Minibinder variants against a bacterial CGGC domain-containing protein

Target, a bacterial CGGC domain-containing protein: MAQQERTEKKNGCLAQPGKEKDMKKIAMLNCLKANEICTGASCFRAFLRKEKSFERYRNEETELAAFFRCNGCGRDPLTDAGIQEKLQRLQEEHIEVVHVGVCTKDRAGKRCETIQKIVEQLESRGISVVDGTH

Starting minibinder: MRYSDRFLVIVMAVEYIYQDNLNIDITREQQIEVAQRLMEETDGDPEAAIDLLVQEYREAAAS

A model of the two together, with the target as the first chain:
């Protein structure tokens, strides 16, 4: 018992017993084009710190269950088999909330049209959408 | 065995950097092994683990 607890705390890798109830499953949606220059680190740190849009989870247990991207500019989510597969997998994983990354906005703060269509699909499937990550 | 939510963030970061930034296919088991090493080398601090991962990525990209 003490060895397992000490190992878990030292490594930080294992879940604590009894924390499964009321766990909210969160996903992040980022821009595919941002992959050219973005490592994702700021998004991951914001989630870990429960900062910015993740402040809402300070008193909740959450799991980051998916991190996904669009399939390219100009693709229509209604007809893109890949996007439809991603949306279906999110439902199968019981994702409750998707945070849309700041990288999905242009320099004027306008959300990419492709991302906006994905957001509409998420909402139509009953998944809540929150604007912003860090 | 069930992994903590904070550790799973590191696993996702490994997957993202390896596949999307380095174009290296990496299995889930391999992602976990890398994430475990990062956590061990940073004394179980997930934020430090992400910083180490990014540093390793930048050193690899500079080679």

All structures and binding outcomes described here were predicted computationally, and none was measured.

Trial 1. The swap D5K was made on the starting design, which served as the template. Binder Asp5, in helix 1, touched target Met23 and Glu63 and sat near the like charges of Glu61 and Glu63. Following D5K, the complex was predicted to be about equally stable, and the swap was not kept. Lys5 retained both contacts and formed a salt bridge with Glu63, a pairing that may have been worth little in competition with water.

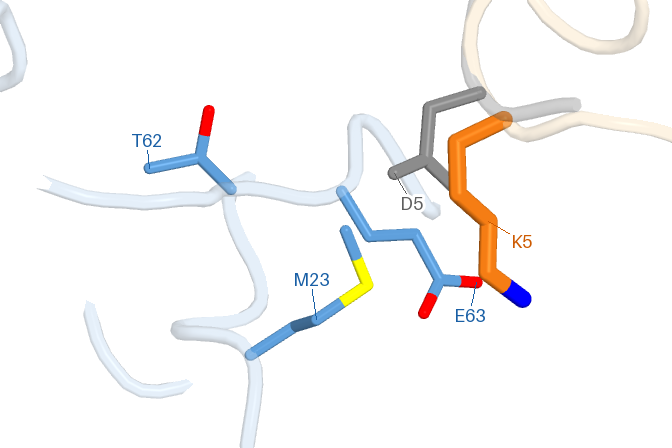
D5K beside target Met23, Thr62 and Glu63, with the old side chain gray, the new one orange and target residues blue. These views use one predicted model apiece and draw its polar contacts as dashes; the text follows the consensus of the predictions, so the two can differ.

Trial 2. I17L and D20S were made together in helix 1. Binder Ile17 rested against target Thr39, and binder Asp20 formed a salt bridge with target Arg69. The variant was predicted to associate about as readily as the template, which stayed unchanged. Leu17 still met Thr39, and Ser20 hydrogen-bonded to Arg69, so each replacement plausibly covered much of the old role. Binder Tyr3 lost its contact with target Cys13.

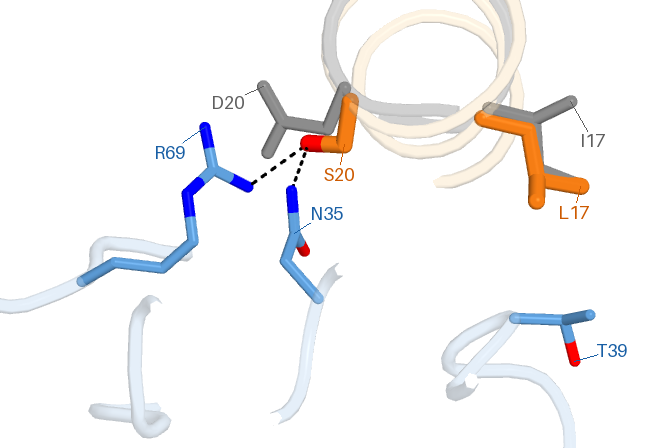
I17L and D20S with target Asn35, Thr39 and Arg69.

Trial 3. M1W changed the binder's N-terminal loop, where Met1 touched target Leu14, and Y57R changed helix 3, where Tyr57 touched target Thr39. The variant's affinity was estimated to be close to the template's, and neither swap was kept. Trp1 lay against target Pro17 instead, Arg57 still reached Thr39, and binder Tyr3 again left target Cys13. Both edited positions appeared tolerant, although offsetting effects could not be excluded.

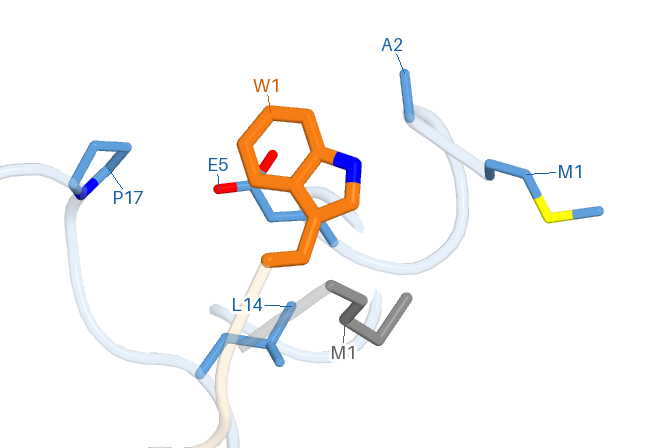
M1W with target residues including Leu14 and Pro17.

Trial 4. F7Y and Y16G were combined in helix 1. Binder Phe7 touched target Cys13, while binder Tyr16 hydrogen-bonded to target Asn35 and lay against Thr39, Gly40, Phe67 and Arg69. Weaker binding was computed for the pair, and it was dropped. The variant could not be placed reliably, so its contacts were unknown. Glycine removed a broadly engaged ring and tends to destabilize helices, but the new hydroxyl at position 7 could also have contributed.

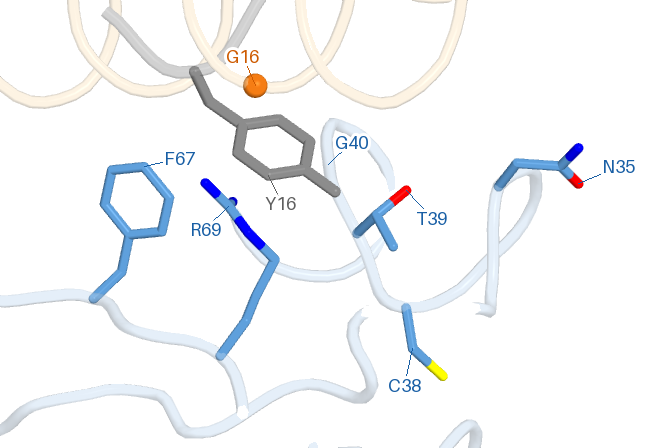
Y16G with target Asn35, Cys38, Thr39, Gly40, Phe67 and Arg69.

Trial 5. Y3I replaced the binder's loop residue Tyr3, which lay against target Cys13 and Leu14. The predicted effect was weaker binding, so the template was retained. No dependable binding position emerged for the variant. A shorter, beta-branched side chain may have been unable to hold the loop against the target as the aromatic ring had.

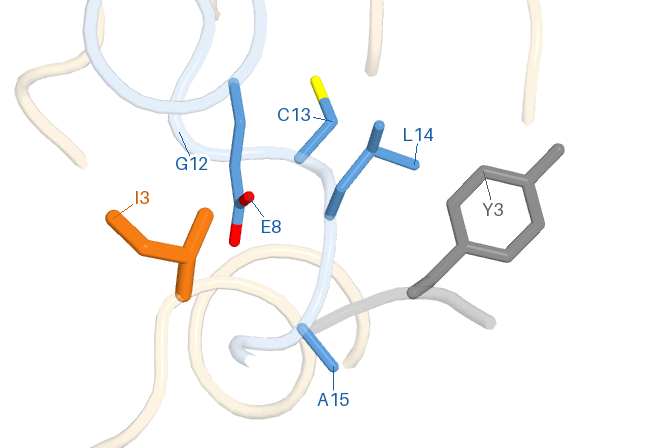
Y3I laid onto the earlier design's pose, with target Glu8, Gly12, Cys13, Leu14 and Ala15.

Trial 6. N21L replaced binder Asn21 in helix 1, which hydrogen-bonded to the backbone of target Asn35 and Cys38. Following N21L, the modelled complex was far more stable, and the variant became the template. Leu21 nestled against target Asn35 and Thr39. Elsewhere, binder Tyr3, Tyr16 and Ile17 lost touch with target Cys13, Gly40 and Thr39, respectively. A compact nonpolar group probably suited this spot better than an amide that had to shed water to make its hydrogen bonds, and leucine also favors a helix more than asparagine does.

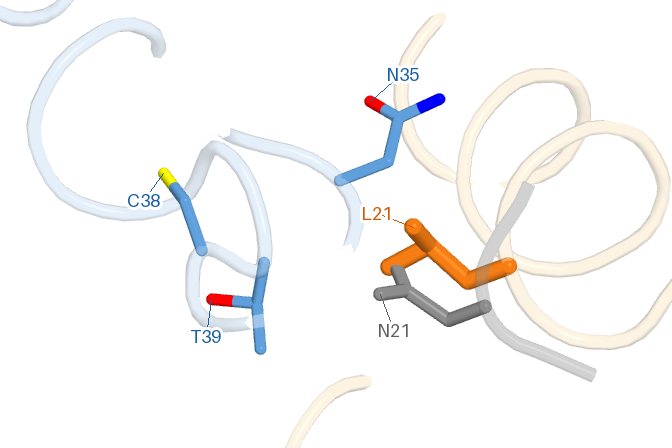
N21L with target Asn35, Cys38 and Thr39.

Trial 7. M1Q and E40R were added to the Leu21 template. Binder Met1 had touched target Leu14, whereas Glu40, in helix 2, had no consistent partner on the target. The variant was predicted to associate more readily than the template, and both swaps were carried forward. Gln1 stayed on Leu14, and Arg40 formed a salt bridge with target Glu8. Binder Gln36 also reached Glu8, and binder Leu8 reached target Glu63. The new charge pair was a plausible cause, but neither swap was tested alone.

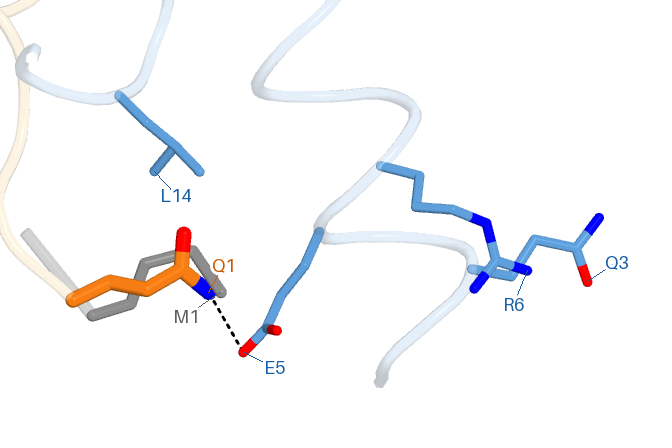
M1Q with target Gln3, Glu5, Arg6 and Leu14.

Trial 8. Q1M and F7I were made together. Binder Gln1 touched target Leu14, and binder Phe7 touched target Cys13. The variant's affinity was estimated to be far lower than the template's, and it was discarded. Ile7 had no lasting contact, and Met1 turned up beside target Phe47 and Leu48. Binder Arg2 and Ser4 lost their hydrogen bonds to target Ala15 and Gly12, and binder Tyr3 left Leu14. Removing the ring may have dislodged the loop, although the effects of the two swaps were not separated.

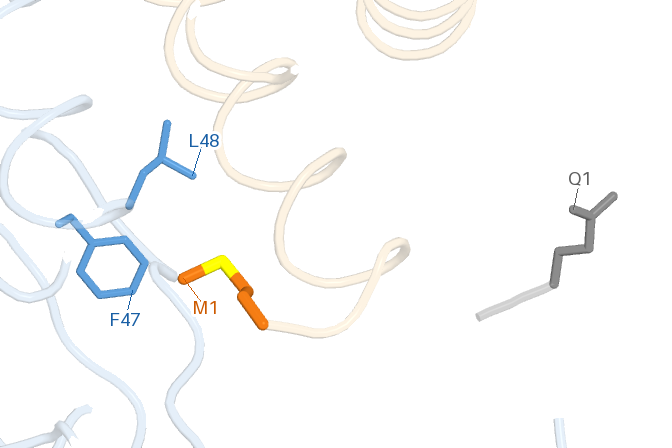
Q1M with target Phe47 and Leu48, the old binder laid onto the new pose.

Trial 9. L21Y replaced binder Leu21, which in this template rested on target Asn35. Much weaker binding was computed for L21Y, and leucine stayed. Tyr21 touched target Asn35 and Thr39 and hydrogen-bonded to Asn35 and the Cys38 backbone, while binder Tyr16 lost its own bond to that backbone. The bulky ring may have competed with Tyr16. Like asparagine, tyrosine made hydrogen bonds here yet ranked below leucine.

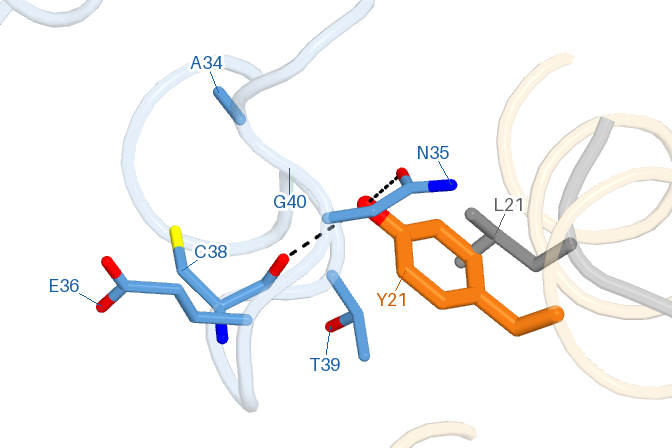
L21Y with target residues including Asn35, Cys38 and Thr39.

Trial 10. S4W was paired with P46V. Binder Ser4, in the loop, hydrogen-bonded to the backbone of target Gly12 and paired its own backbone with that of Cys13. Binder Pro46, in helix 3, touched target Leu48. The expected effect was a large weakening of binding, and neither swap was kept. Val46 still met Leu48, but Trp4 found no stable partner, and binder Gln1, Arg2 and Tyr3 lost their contacts with target Leu14 and Ala15. This pattern suggested that tryptophan was too large for the loop, though a cost from valine was not ruled out.

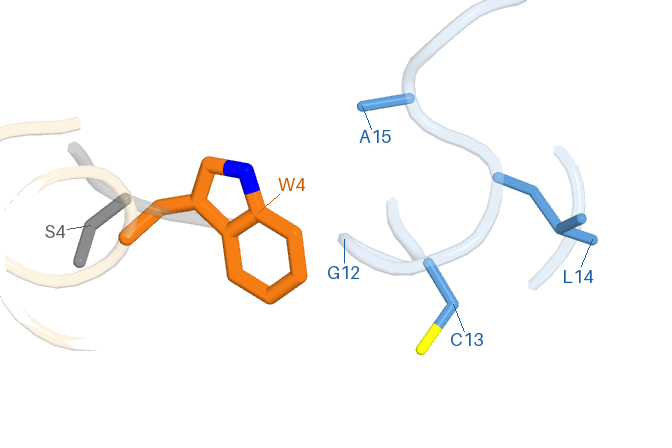
S4W with target Gly12, Cys13, Leu14 and Ala15.

Trial 11. Y3Q replaced binder Tyr3, which at this stage leaned on target Leu14. Following Y3Q, the complex was predicted to be far less stable, and the template stood. Gln3 made no persistent contact, binder Gln1 left Leu14, and the hydrogen bonds from binder Arg2 and Ser4 to target Ala15 and Gly12 disappeared. Together with Y3I, this suggested that the tyrosine ring helped seat the whole loop.

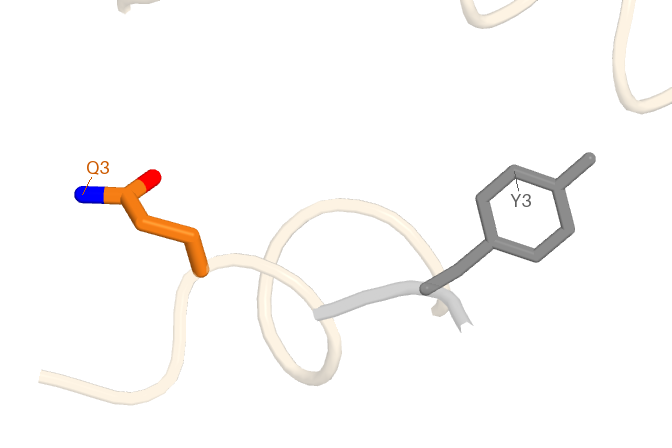
Y3Q, with the old binder laid onto the new pose and no target residues drawn.

Trial 12. P46A replaced binder Pro46, which sat against target Leu48. The variant was predicted to associate about as readily as the template and was not adopted. Ala46 kept the Leu48 contact, so a small nonpolar side chain appeared sufficient here.

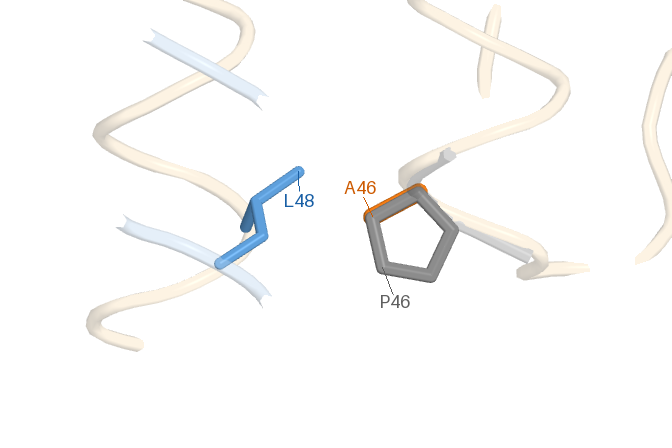
P46A with target Leu48.

Trial 13. F7M alone replaced binder Phe7, the helix 1 residue lying against target Cys13. The variant's affinity was estimated to be lower than the template's, so phenylalanine was retained. Met7 held no consistent contact, the binder shifted, and its Gln1, Arg2 and Tyr3 lost their contacts with target Leu14 and Ala15. A flexible hydrophobic chain apparently could not replace the rigid ring, which may have braced the neighboring loop.

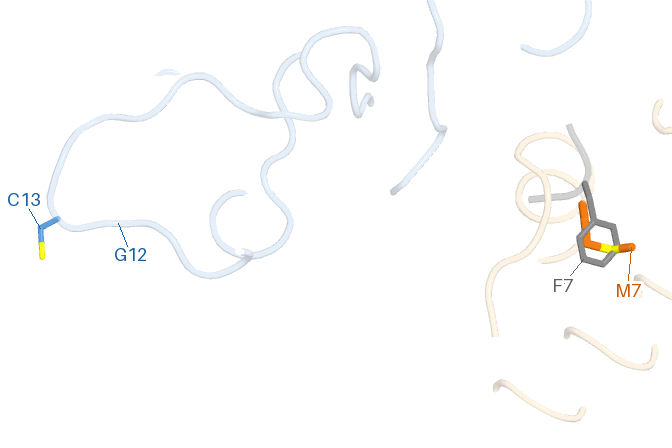
F7M with target Gly12 and Cys13.

Trial 14. F7R and Y57D replaced binder Phe7 and Tyr57, which touched target Cys13 and Thr39, respectively. Far weaker binding was computed for the pair, and it was set aside. The binder's placement was too uncertain to assign contacts. Losing Phe7 fitted the earlier results at that position, but aspartate in helix 3 may have added to the cost.

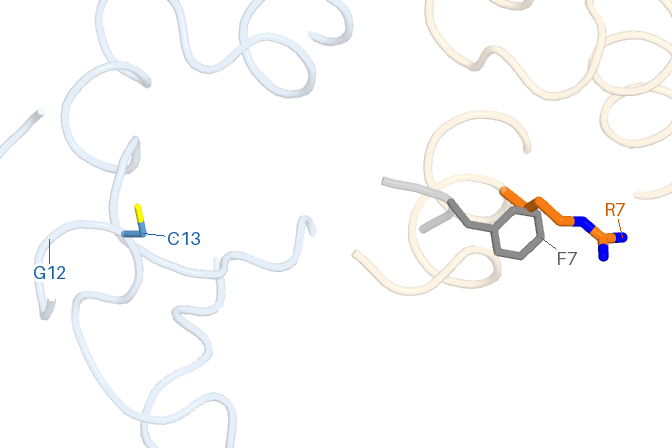
F7R with target Gly12 and Cys13.

Trial 15. D5Y replaced binder Asp5, which touched target Met23 near the like charge of Glu61. The predicted effect was binding neither appreciably stronger nor weaker, and the template was unchanged. Tyr5 lay against target Glu20, Met23 and Glu63 and made a backbone hydrogen bond to Glu20. Binder Gln1, Leu8 and Tyr16 lost contact with target Leu14, Glu63 and Phe44, respectively. Gains and losses may have cancelled, or, as D5K suggested, position 5 mattered little.

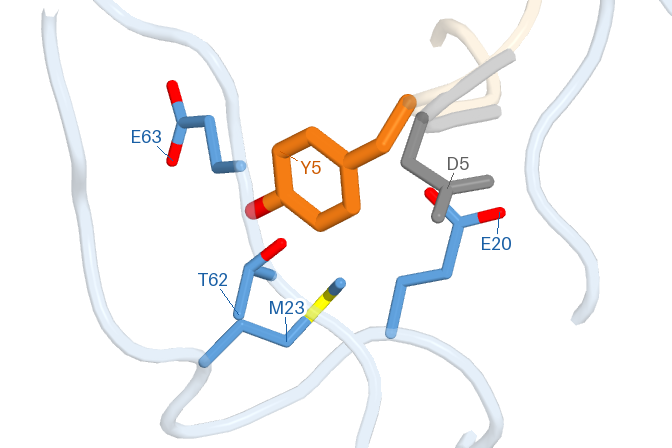
D5Y with target Glu20, Met23, Thr62 and Glu63.

Trial 16. Y16F removed the hydroxyl of binder Tyr16, a residue that hydrogen-bonded to target Asn35 and the Cys38 backbone and rested on Asn35, Thr39, Phe44, Phe67 and Arg69. Following Y16F, the modelled complex was less stable, and tyrosine stayed. Phe16 lost both hydrogen bonds and the Phe44 contact but kept the others, while binder Gln36 left target Glu8. The hydroxyl probably supplied anchoring that the ring alone could not.

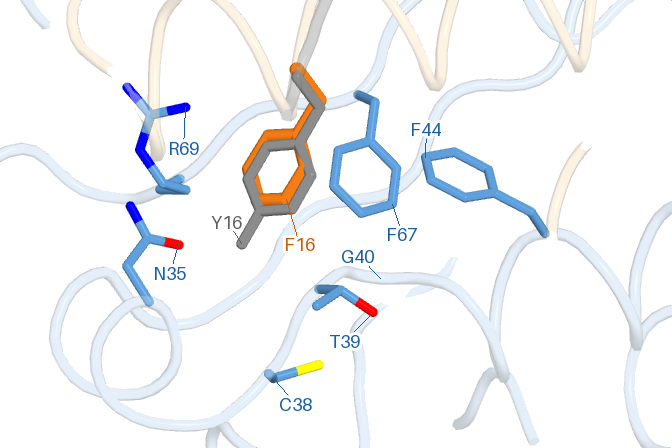
Y16F with target Asn35, Cys38, Thr39, Gly40, Phe44, Phe67 and Arg69.

The best design overall was the template from trial 7, which carried N21L, M1Q and E40R. It was predicted to bind far better than the start, with a confidently modelled interface.

Final minibinder: QRYSDRFLVIVMAVEYIYQDLLNIDITREQQIEVAQRLMRETDGDPEAAIDLLVQEYREAAAS

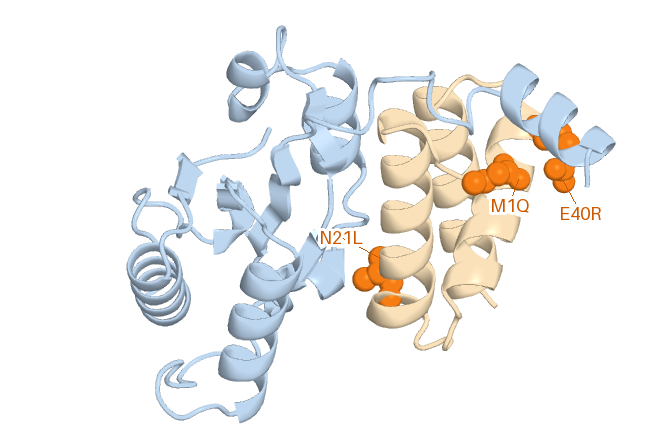
The whole final complex, with the target pale blue, the binder pale orange and the side chains changed by M1Q, N21L and E40R as orange spheres.

The predictions favored a binder that held two regions of the target. Along the target loop from Gly12 to Ala15, they favored the binder's aromatic Tyr3 and Phe7, backbone hydrogen bonds from Arg2 and Ser4, and probably a small side chain at position 4. Around target Asn35 to Thr39, they favored binder Tyr16 with its hydroxyl and a compact, nonpolar Leu21. Binder Arg40 facing target Glu8 was favored together with Gln1.

Binder Val9, Met12, Ala13 and Ile50 covered a hydrophobic target surface that included Phe44, Phe47, Leu64 and Phe67, while binder Glu47 and Asp51 paired with target Arg49 and Arg45. These positions were never varied, so their importance was inferred from contacts alone. Binder position 5 accepted quite different side chains, and position 46 accepted alanine. The predictions argued against giving up the rings at 3 and 7, removing the hydroxyl at 16, placing asparagine or tyrosine at 21 and, less certainly, adding bulk at 4.